# Fitting a nanobody to the helices of a Tox-REase-2 domain

An arginine, followed directly by a tyrosine, marked one side of the binding site on the target, a Tox-REase-2 domain-containing protein from Thiotrichaceae. Hydrophobic residues lay nearby, and another helical stretch carried a mixture of charges. Every structure and outcome described here was computed rather than measured, with each effect inferred by comparing predicted interfaces.

Target sequence: MVVIIHAWLKTHTYMKKTVTEWASQFERRGTPSHSPNYQYQIKFAGTQEILVQGGGEKIWADGIRVKDGFLLECKFIIKADRSPFIEGSQIPDFIREKIVNRVADEFFRYAAVINDPNTPINALEVIINESSAAPFFQKLLRRYRIPGRVVVL

Starting nanobody sequence: QVQLVESGGGLVQAGGSLRLACIASGRTLILPTMAWFRQAPGKEREFVAAISLIEGTTYYGESVKGRFTISRDNAKNTVYLQMNRLKPEDTAVYFCAAAKKYLSRVGKAELYDFWGQGTQVTVSS

Computed backbone of the complex, before any changes:
């Protein structure tokens, strides 16, 4: 009985990679540094993006935090009154549709990666600079069933 | 695939109220936009109301503003149409529609990918 339980625990431990081991298999690219949105990303998500894969999808994450197994996604909002992420903002319909659909596709892909039982990732942290956009991203996390949180920094 | 099932249609006297429901079922597809359209005999399909299931923004056709309210279940992929102060000209088959993509131009029927069978609403004088 004890030997059987030990064997089961050992099998499950062996099949599960650490965040560091899992991440080491994926392509990385340097984050540009010359625009305000990339400078924000570098400050809060690090200097490299990582092409993570799981659940049949792949996505360039803005960063990864190994300590707690979080993927990091930064959204820098230059003008709140023209942001597609803020209700009632002054943005052309065509542009809002394009951006919101791109972000929705990103969240679909994050959901696939994070909810894959074979990945050691626990959650998505959405890092934004504008608190009025937080409801939009909180609703996306809920809608796509992504474990995670929105932080305003 | 996504299946849309409407309910709540029926016969009601003018001035009355009805509540329509549309339940979207399907595996893992997330539907960012859902809408109601209606079609009366001999008329073109008319936009009634839409809601973004991402941010909750609502949209209404001119003929129903102030009388109809579209809302959603917090659980997702289910929308309701509360129809108040109904008039005989509201008589139509009401269709639920859903798009695979977020739409701002919500009144364009051709942008919707999935359609229900429709439910009859009849408003008697």
């Amino acid at each position: 009985m004890v030997v059987i339980i030990h064997a089961w625990l050992k099998t499950h431990t062996y099949m599960k990679k650490t965040v560091t081991e899992w991440a080491s298999q994926f392509e990385r690219r340097g984050t540009p540094s010359h625009s305000p949105n990339y400078q924000y990303q570098i400050k809060f998500a690090g200097t490299q993006e990582i092409l993570v894969q799981g659940g049949g999808e792949k996505i360039w994450a803005d960063g990864i935090r190994v300590k707690d197994g979080f993927l990091l996604e930064c959204k820098f909002i230059i003008k709140a009154d023209r942001s597609p992420f803020i209700e009632g903002s002054q943005i052309p319909d065509f542009i809002r549709e394009k951006i919101v659909n791109r972000v929705a596709d990103e969240f679909f892909r994050y959901a696939a990666v994070i909810n894959d039982p074979n990945t050691p990732i626990n959650a998505l942290e959405v890092i934004i600079n504008e608190s009025s956009a937080a409801p939009f991203f909180q609703k996306l996390l809920r809608r796509y069933r992504i474990p995670g949180r929105v932080v305003v920094l | 695939q996504v299946q849309l099932v409407e309910s709540g249609g029926g016969l009601v006297q003018a001035g009355g109220s009805l509540r329509l429901a549309c339940i979207a079922s399907g595996r893992t597809l997330i539907l960012p936009t859902m809408a109601w359209f209606r079609q009366a005999p001999g008329k073109e399909r008319e936009f009634v109301a839409a809601i973004s299931l991402i941010e909750g923004t609502t949209y209404y056709g001119e003929s129903v503003k102030g009388r109809f309210t579209i809302s959603r279940d917090n659980a997702k992929n289910t929308v309701y149409l509360q129809m108040n102060r109904l008039k005989p000209e509201d008589t139509a088959v009401y269709f639920c529609a859903a798009a695979k993509k977020y739409l701002s131009r919500v009144g364009k029927a051709e942008l919707y990918d999935f359609w229900g069978q429709g439910t009859q609403v009849t408003v008697s004088s």

Residues were numbered sequentially along each chain, without an antibody numbering scheme. In the starting model, the binder's CDR1 loop rested on target Arg143 and Tyr144, while CDR2 covered target Phe136 and Leu140. CDR3 followed the helix from target Asp93 to Asn101. Each candidate was made from, and compared with, the best design so far, called the working design.

## CDR3 and the margin of CDR1

With R105E, the binder ranked below the working design in predicted binding. Binder Arg105, in CDR3, had formed a salt bridge and a backbone hydrogen bond with target Glu97. The glutamate candidate could not be placed reliably on the target, plausibly because reversing the charge turned attraction into repulsion. Arginine stayed.

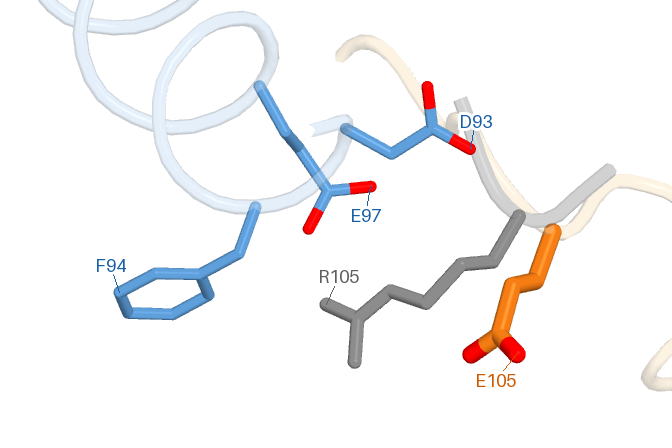
R105E beside target Asp93, Phe94 and Glu97, with the old side chain in gray, the new one in orange and target residues in blue. These views use one predicted model apiece and draw its polar contacts as dashes; only those that persist from model to model count as bonds in the text.

The T28V candidate was predicted to bind about as well as the working design. Neither threonine nor valine at this CDR1 position kept a steady contact with the target, so the lost hydroxyl apparently had no job at the interface. The edit was not kept.

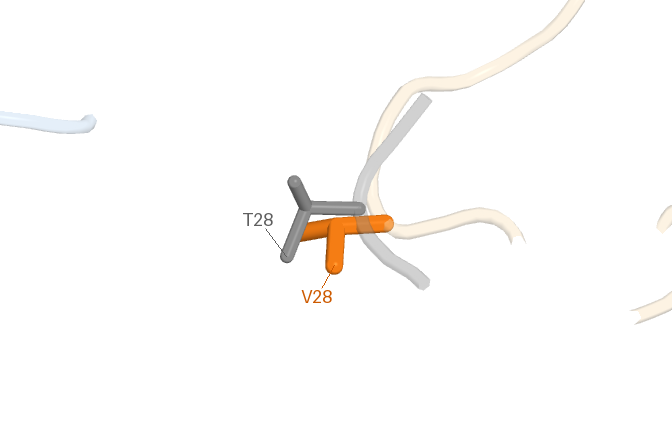
T28V, with no target residue near enough to be drawn.

K101S/Y102E seemed, in the model, to hurt binding. In CDR3, Lys101 had leaned on target Asn101, while binder Tyr102 lay across target Arg96, Glu97 and Val100 and made a backbone hydrogen bond to Asn101. The candidate had no dependable binding orientation and was dropped. Trading a ring for an acid near target Glu97 was a plausible cause, though the two edits could not be separated.

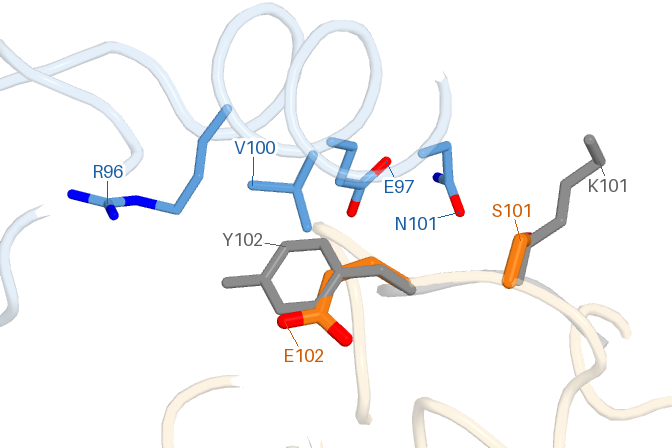
Y102E and K101S laid onto the earlier design's pose, near target Arg96, Glu97, Val100 and Asn101.

## CDR2 and its neighbor CDR3

For L53F/I54V, the computed effect on binding was neutral. In CDR2, Phe53 rested on target Arg143 as leucine had, and binder Val54 kept isoleucine's contacts with target Phe136 and Leu140 while adding Val100. Binder Glu55 gained a salt bridge to target Arg96 but lost its backbone hydrogen bond to Lys139, and CDR3 lost some contact with target Glu97. Both edits preserved hydrophobic character, which may explain the tolerance. Neither was carried forward.

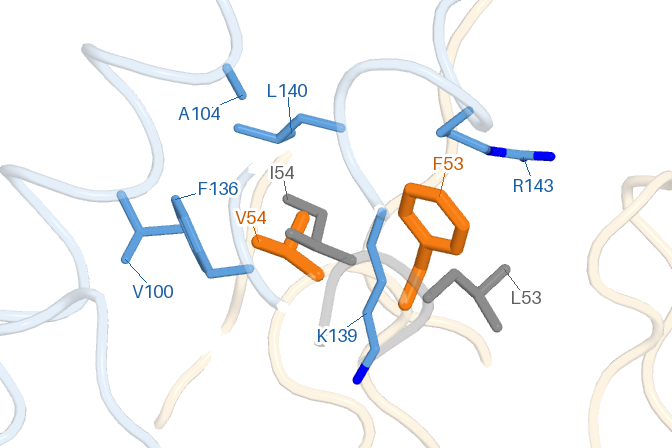
I54V and L53F among target Val100, Phe136, Lys139, Leu140 and Arg143.

I54D/K101S/S104N was expected to weaken binding. The original binder residues had touched target Phe136 and Leu140 (Ile54), Asn101 (Lys101), and Asp93 and Glu97 (Ser104). No trustworthy complex emerged after the edits, and they were discarded. Burying a carboxylate among hydrophobic groups is costly, which made I54D a suspect without proving it responsible.

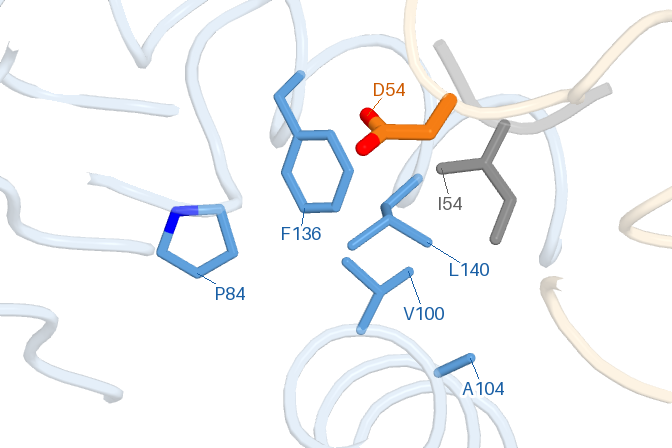
I54D laid onto the earlier design's pose, near target Val100, Phe136 and Leu140.

Relative to the working design, T57S/Y102L/S104D was predicted to bind worse. Thr57, in CDR2, had only grazed target Glu87, whereas binder Tyr102 and Ser104 both sat against target Glu97. This candidate also lacked a reliable placement and was set aside. Losing the aromatic ring, adding an acid beside an acid, or both could have contributed.

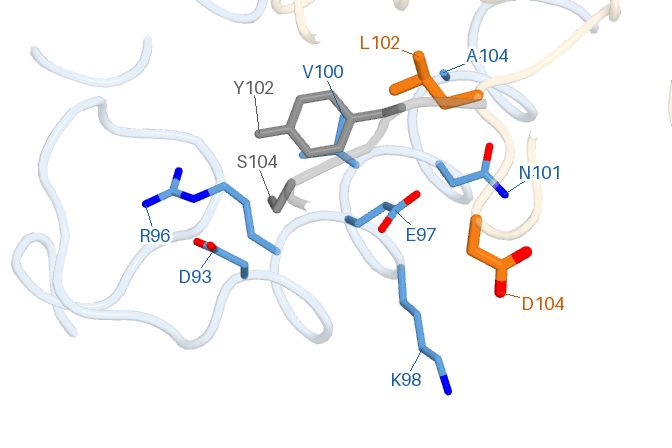
Y102L and S104D near target Asp93, Arg96, Glu97 and Val100.

## CDR1 beside target Tyr144

With P32N, the binder ranked far above the working design in predicted binding. Binder Pro32 had made no lasting contact, but Asn32 hydrogen-bonded to target Tyr144, and the nanobody shifted on the target. Binder Thr28 gained a backbone hydrogen bond to target Arg143, and binder Ser104 gained a hydrogen bond to target Glu97. In exchange, binder Ile30 and Asn77 lost contacts with target Arg143, and binder Ile54 left target Phe136.

Proline restricts the backbone and lacks an amide hydrogen, so removing it may have let CDR1 settle differently, quite apart from anything asparagine supplied. This candidate became the working design.

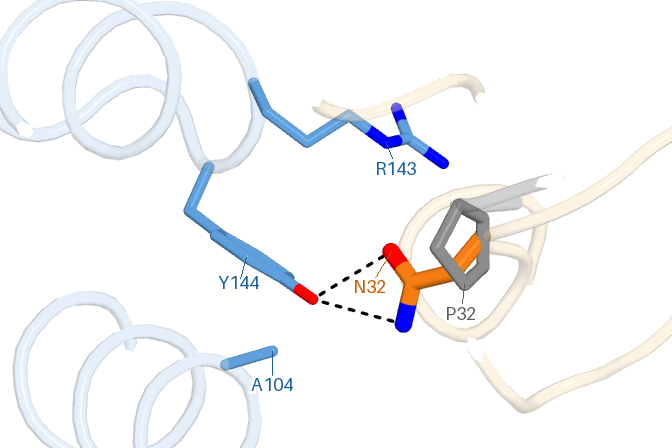
P32N with target Ala104, Arg143 and Tyr144.

## CDR3 along the helix bearing target Glu97

The L31Q/S104N/R105Y candidate was predicted to bind less tightly than the working design. Gln31, in CDR1, retained leucine's backbone hydrogen bond to target Arg143. Binder Asn104 exchanged serine's side-chain hydrogen bond to target Glu97 for one to the backbone of Asp93. Binder Arg105 had by then only brushed target Glu97, and tyrosine made similarly light contact with it and Asp93. Losing a positive charge near these acids may have mattered, but the contacts singled out no edit. None was kept.

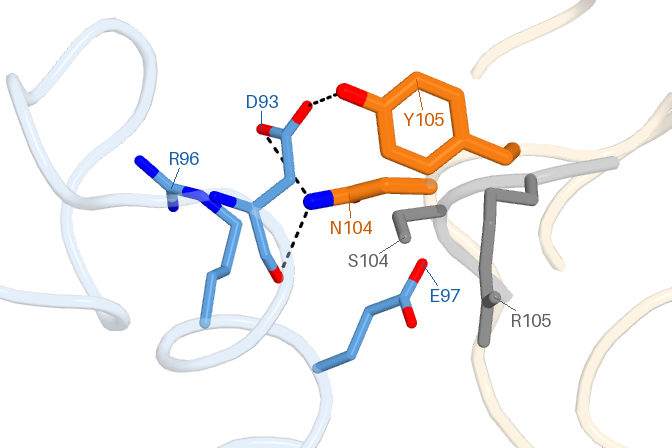
S104N and R105Y beside target Asp93, Arg96 and Glu97.

A99S/Y102F seemed to help binding in the prediction. Binder position 99 had no steady target contact before or after. Binder Phe102, like tyrosine, lay on target Glu97 and Val100 and made a backbone hydrogen bond to Asn101, suggesting that the hydroxyl was dispensable. Elsewhere, binder Glu55 gained a salt bridge with target Arg96. Neither edit could be credited alone, and both entered the working design.

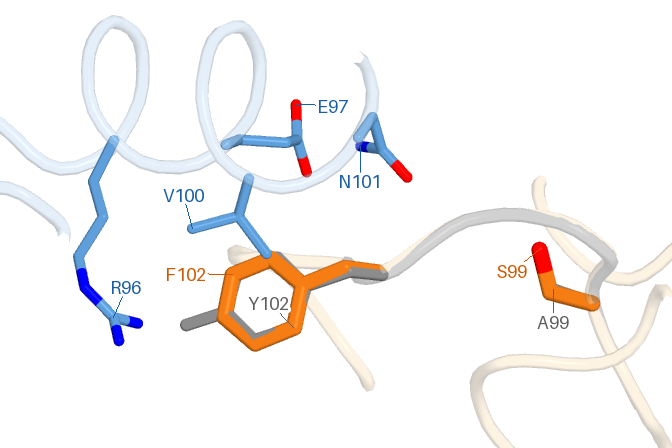
Y102F and A99S with target Arg96, Glu97, Val100 and Asn101.

For S104D, the computed verdict on binding was unfavorable. Binder Ser104 had nestled against target Asp93 and Glu97, hydrogen-bonding to the latter through both side chain and backbone. Aspartate kept the backbone bond but lost the other, and it put a negative charge beside both acids. With only one edit involved, repulsion was a reasonable inference. Serine stayed.

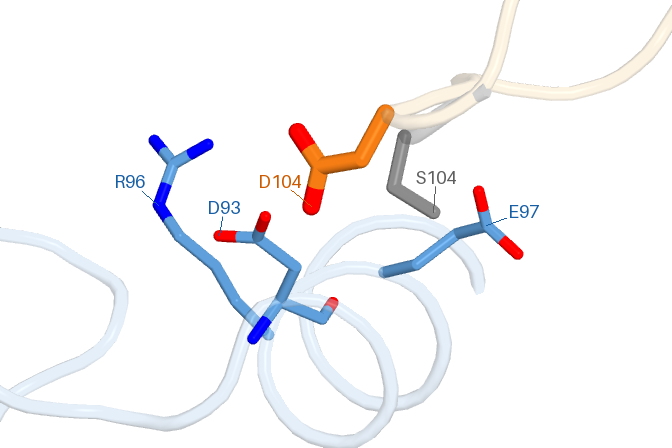
S104D beside target Asp93, Arg96 and Glu97.

F102Q was expected to reduce binding. Glutamine preserved the contact with target Val100 and the backbone hydrogen bond to Asn101 but no longer lay against Glu97. Binder Glu55 also lost its salt bridge to target Arg96, and binder Ser104 its packing against target Asp93. A broad, rigid ring probably covered this helix better than a flexible amide, and phenylalanine was retained.

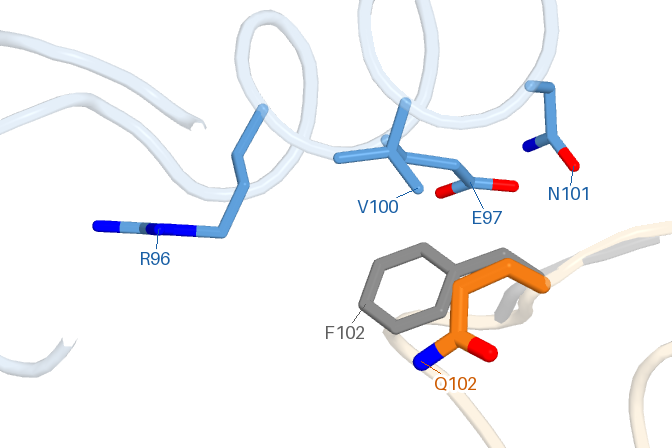
F102Q near target Arg96, Glu97, Val100 and Asn101.

## Contacts with target Tyr144 and Asn101

Relative to the working design, N32S was predicted to bind about the same. Binder Asn32 had hydrogen-bonded to target Tyr144, which the shorter serine scarcely reached. Losing that bond at so little cost suggested that the large gain from P32N owed more to removing proline. Asparagine remained.

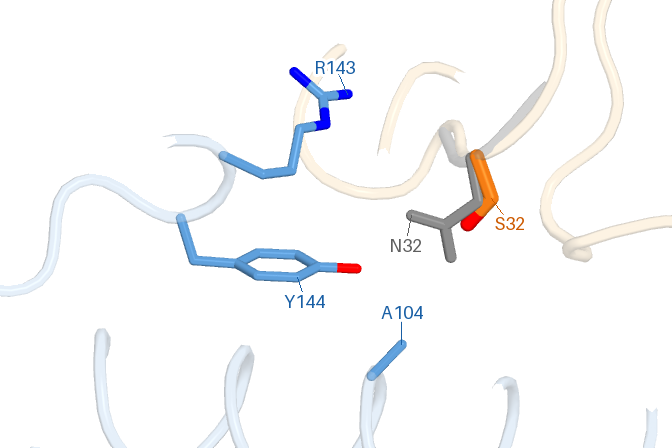
N32S with target Ala104, Arg143 and Tyr144.

With K101R, the binder fell below the working design in predicted binding. Lysine and arginine both rested on target Asn101, so the local contact did not explain the result. Farther away, binder Glu55 lost its salt bridge to target Arg96, although a like-charge approach between binder Arg72 and target Arg143 also disappeared. Conserving the charge was not enough, and lysine stayed.

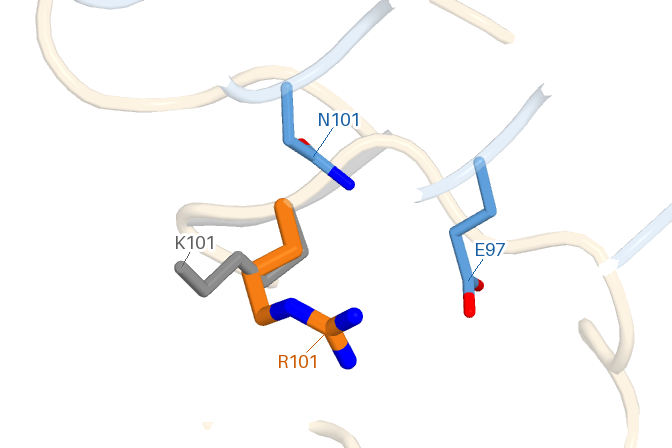
K101R beside target Glu97 and Asn101.

## CDR1 and CDR3 across the site

The T28V/L31V/S104Q candidate was predicted to bind more tightly than the working design. Both CDR1 valines kept the backbone hydrogen bonds to target Arg143. Binder Gln104 gave up serine's side-chain bond to target Glu97 but hydrogen-bonded to Asp93 and Arg96 and packed against all three. Binder Arg105 gained contact with target Asp93 and a backbone hydrogen bond to Glu97, while binder Glu55 settled against target Glu87.

Glutamine is uncharged, can donate and accept hydrogen bonds, and reaches farther than serine or asparagine, which may have suited this mixed patch. Its contribution was not isolated, and all three edits were carried forward.

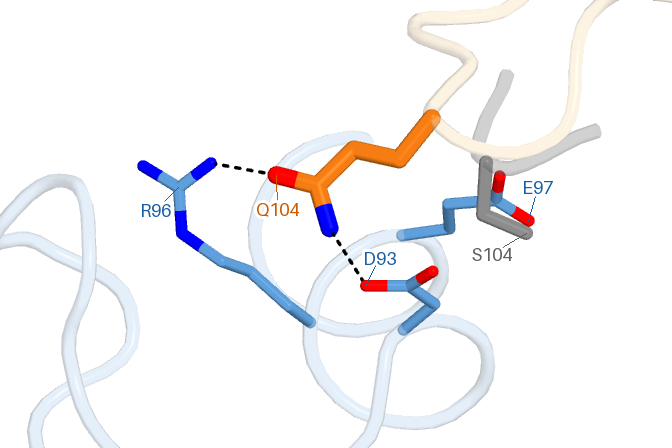
S104Q with target Asp93, Arg96 and Glu97.

V31L/F102Y/R105G seemed, in the model, to hurt binding severely. Binder Leu31 and Tyr102 restored earlier residues and preserved the contacts at those positions. Binder Gly105, however, lost arginine's packing against target Asp93 and Phe94 and its backbone hydrogen bond to Glu97. Binder Glu55 also lost contact with target Glu87 and its salt bridge to Arg96. The contacts pointed toward R105G, though the reversions may have shared the cost. The candidate was dropped.

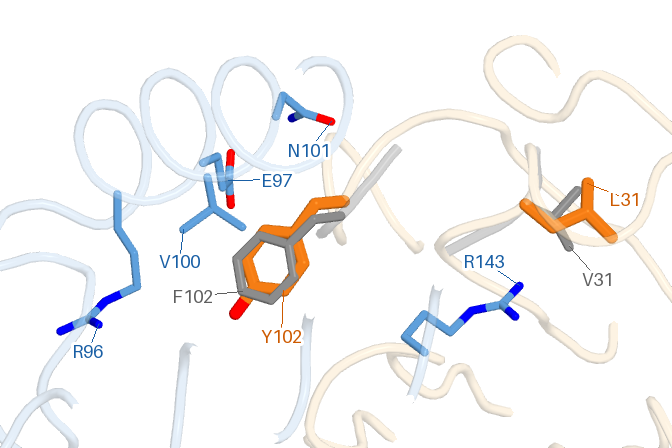
F102Y and V31L with target Glu97, Val100, Asn101 and Arg143.

## Around target Phe108 and Leu140

For R27V/L29F/I30A, the computed effect on binding was strongly unfavorable. In CDR1, Leu29 and Ile30 had both pressed against target Phe108, with binder Arg27 just reaching it. Afterward none of these positions held that ring, although binder Phe29 still touched target Arg145. Binder Asn77, in the framework, also lost a hydrogen bond to target Arg145. Uncovering the hydrophobic ring was a likely cause, and the edits were discarded.

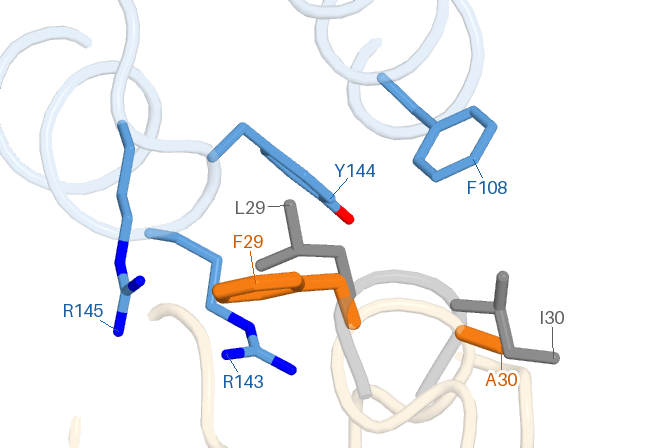
L29F and I30A near target Phe108, Arg143, Tyr144 and Arg145.

I54T was expected to weaken binding greatly. Ile54, in CDR2, had lain against target Leu140, whereas threonine touched target Lys139 and Arg143 instead. Binder Leu29 also came away from target Phe108, and binder Glu55 from target Glu87. Valine, similar in shape to threonine, had been tolerated alongside L53F in the starting design, so polarity seemed a likelier problem than size. Isoleucine stayed.

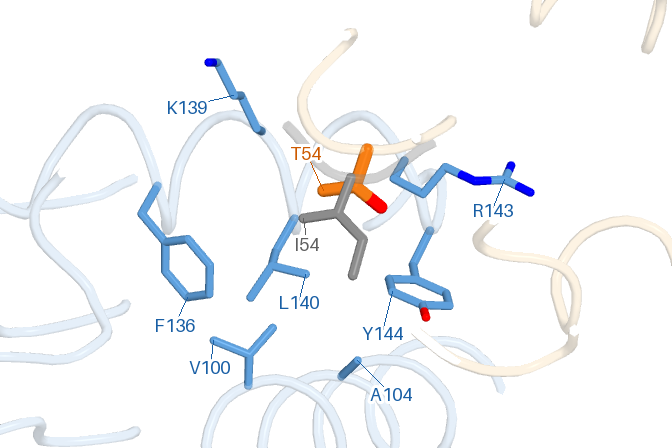
I54T among target Phe136, Lys139, Leu140 and Arg143.

## The whole interface

The best design overall carried T28V/L31V/P32N/A99S/Y102F/S104Q. It ranked far above the starting nanobody in predicted binding, and its interface was modelled with confidence.

Final sequence: QVQLVESGGGLVQAGGSLRLACIASGRVLIVNTMAWFRQAPGKEREFVAAISLIEGTTYYGESVKGRFTISRDNAKNTVYLQMNRLKPEDTAVYFCAASKKFLQRVGKAELYDFWGQGTQVTVSS

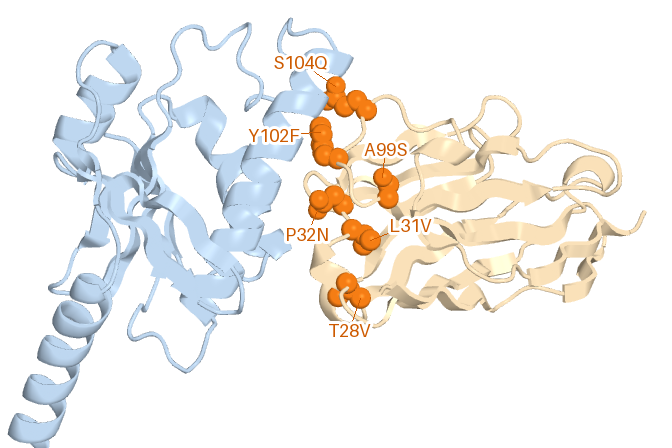
The whole final complex, with the target in pale blue, the binder in pale orange and side chains that differ from the start as orange spheres.

In CDR1, the predictions favored hydrophobic side chains at binder positions 29 and 30 to cover target Phe108, with backbone hydrogen bonds from binder positions 28 and 31 to target Arg143. At binder position 32, asparagine was much preferred to proline, and serine served about as well as asparagine. In CDR2, they favored a branched, nonpolar residue at position 54 against target Leu140.

In CDR3, they favored lysine over arginine at position 101 and an aromatic ring at 102 over target Glu97 and Val100. The best combination placed neutral, hydrogen-bonding glutamine at binder position 104 and kept arginine at 105 near the target's acids. The changes they disfavored in the binder were acidic residues at 102, 104 or 105, polar residues at 54, and combinations that stripped away the side chains of Ile30 or Arg105.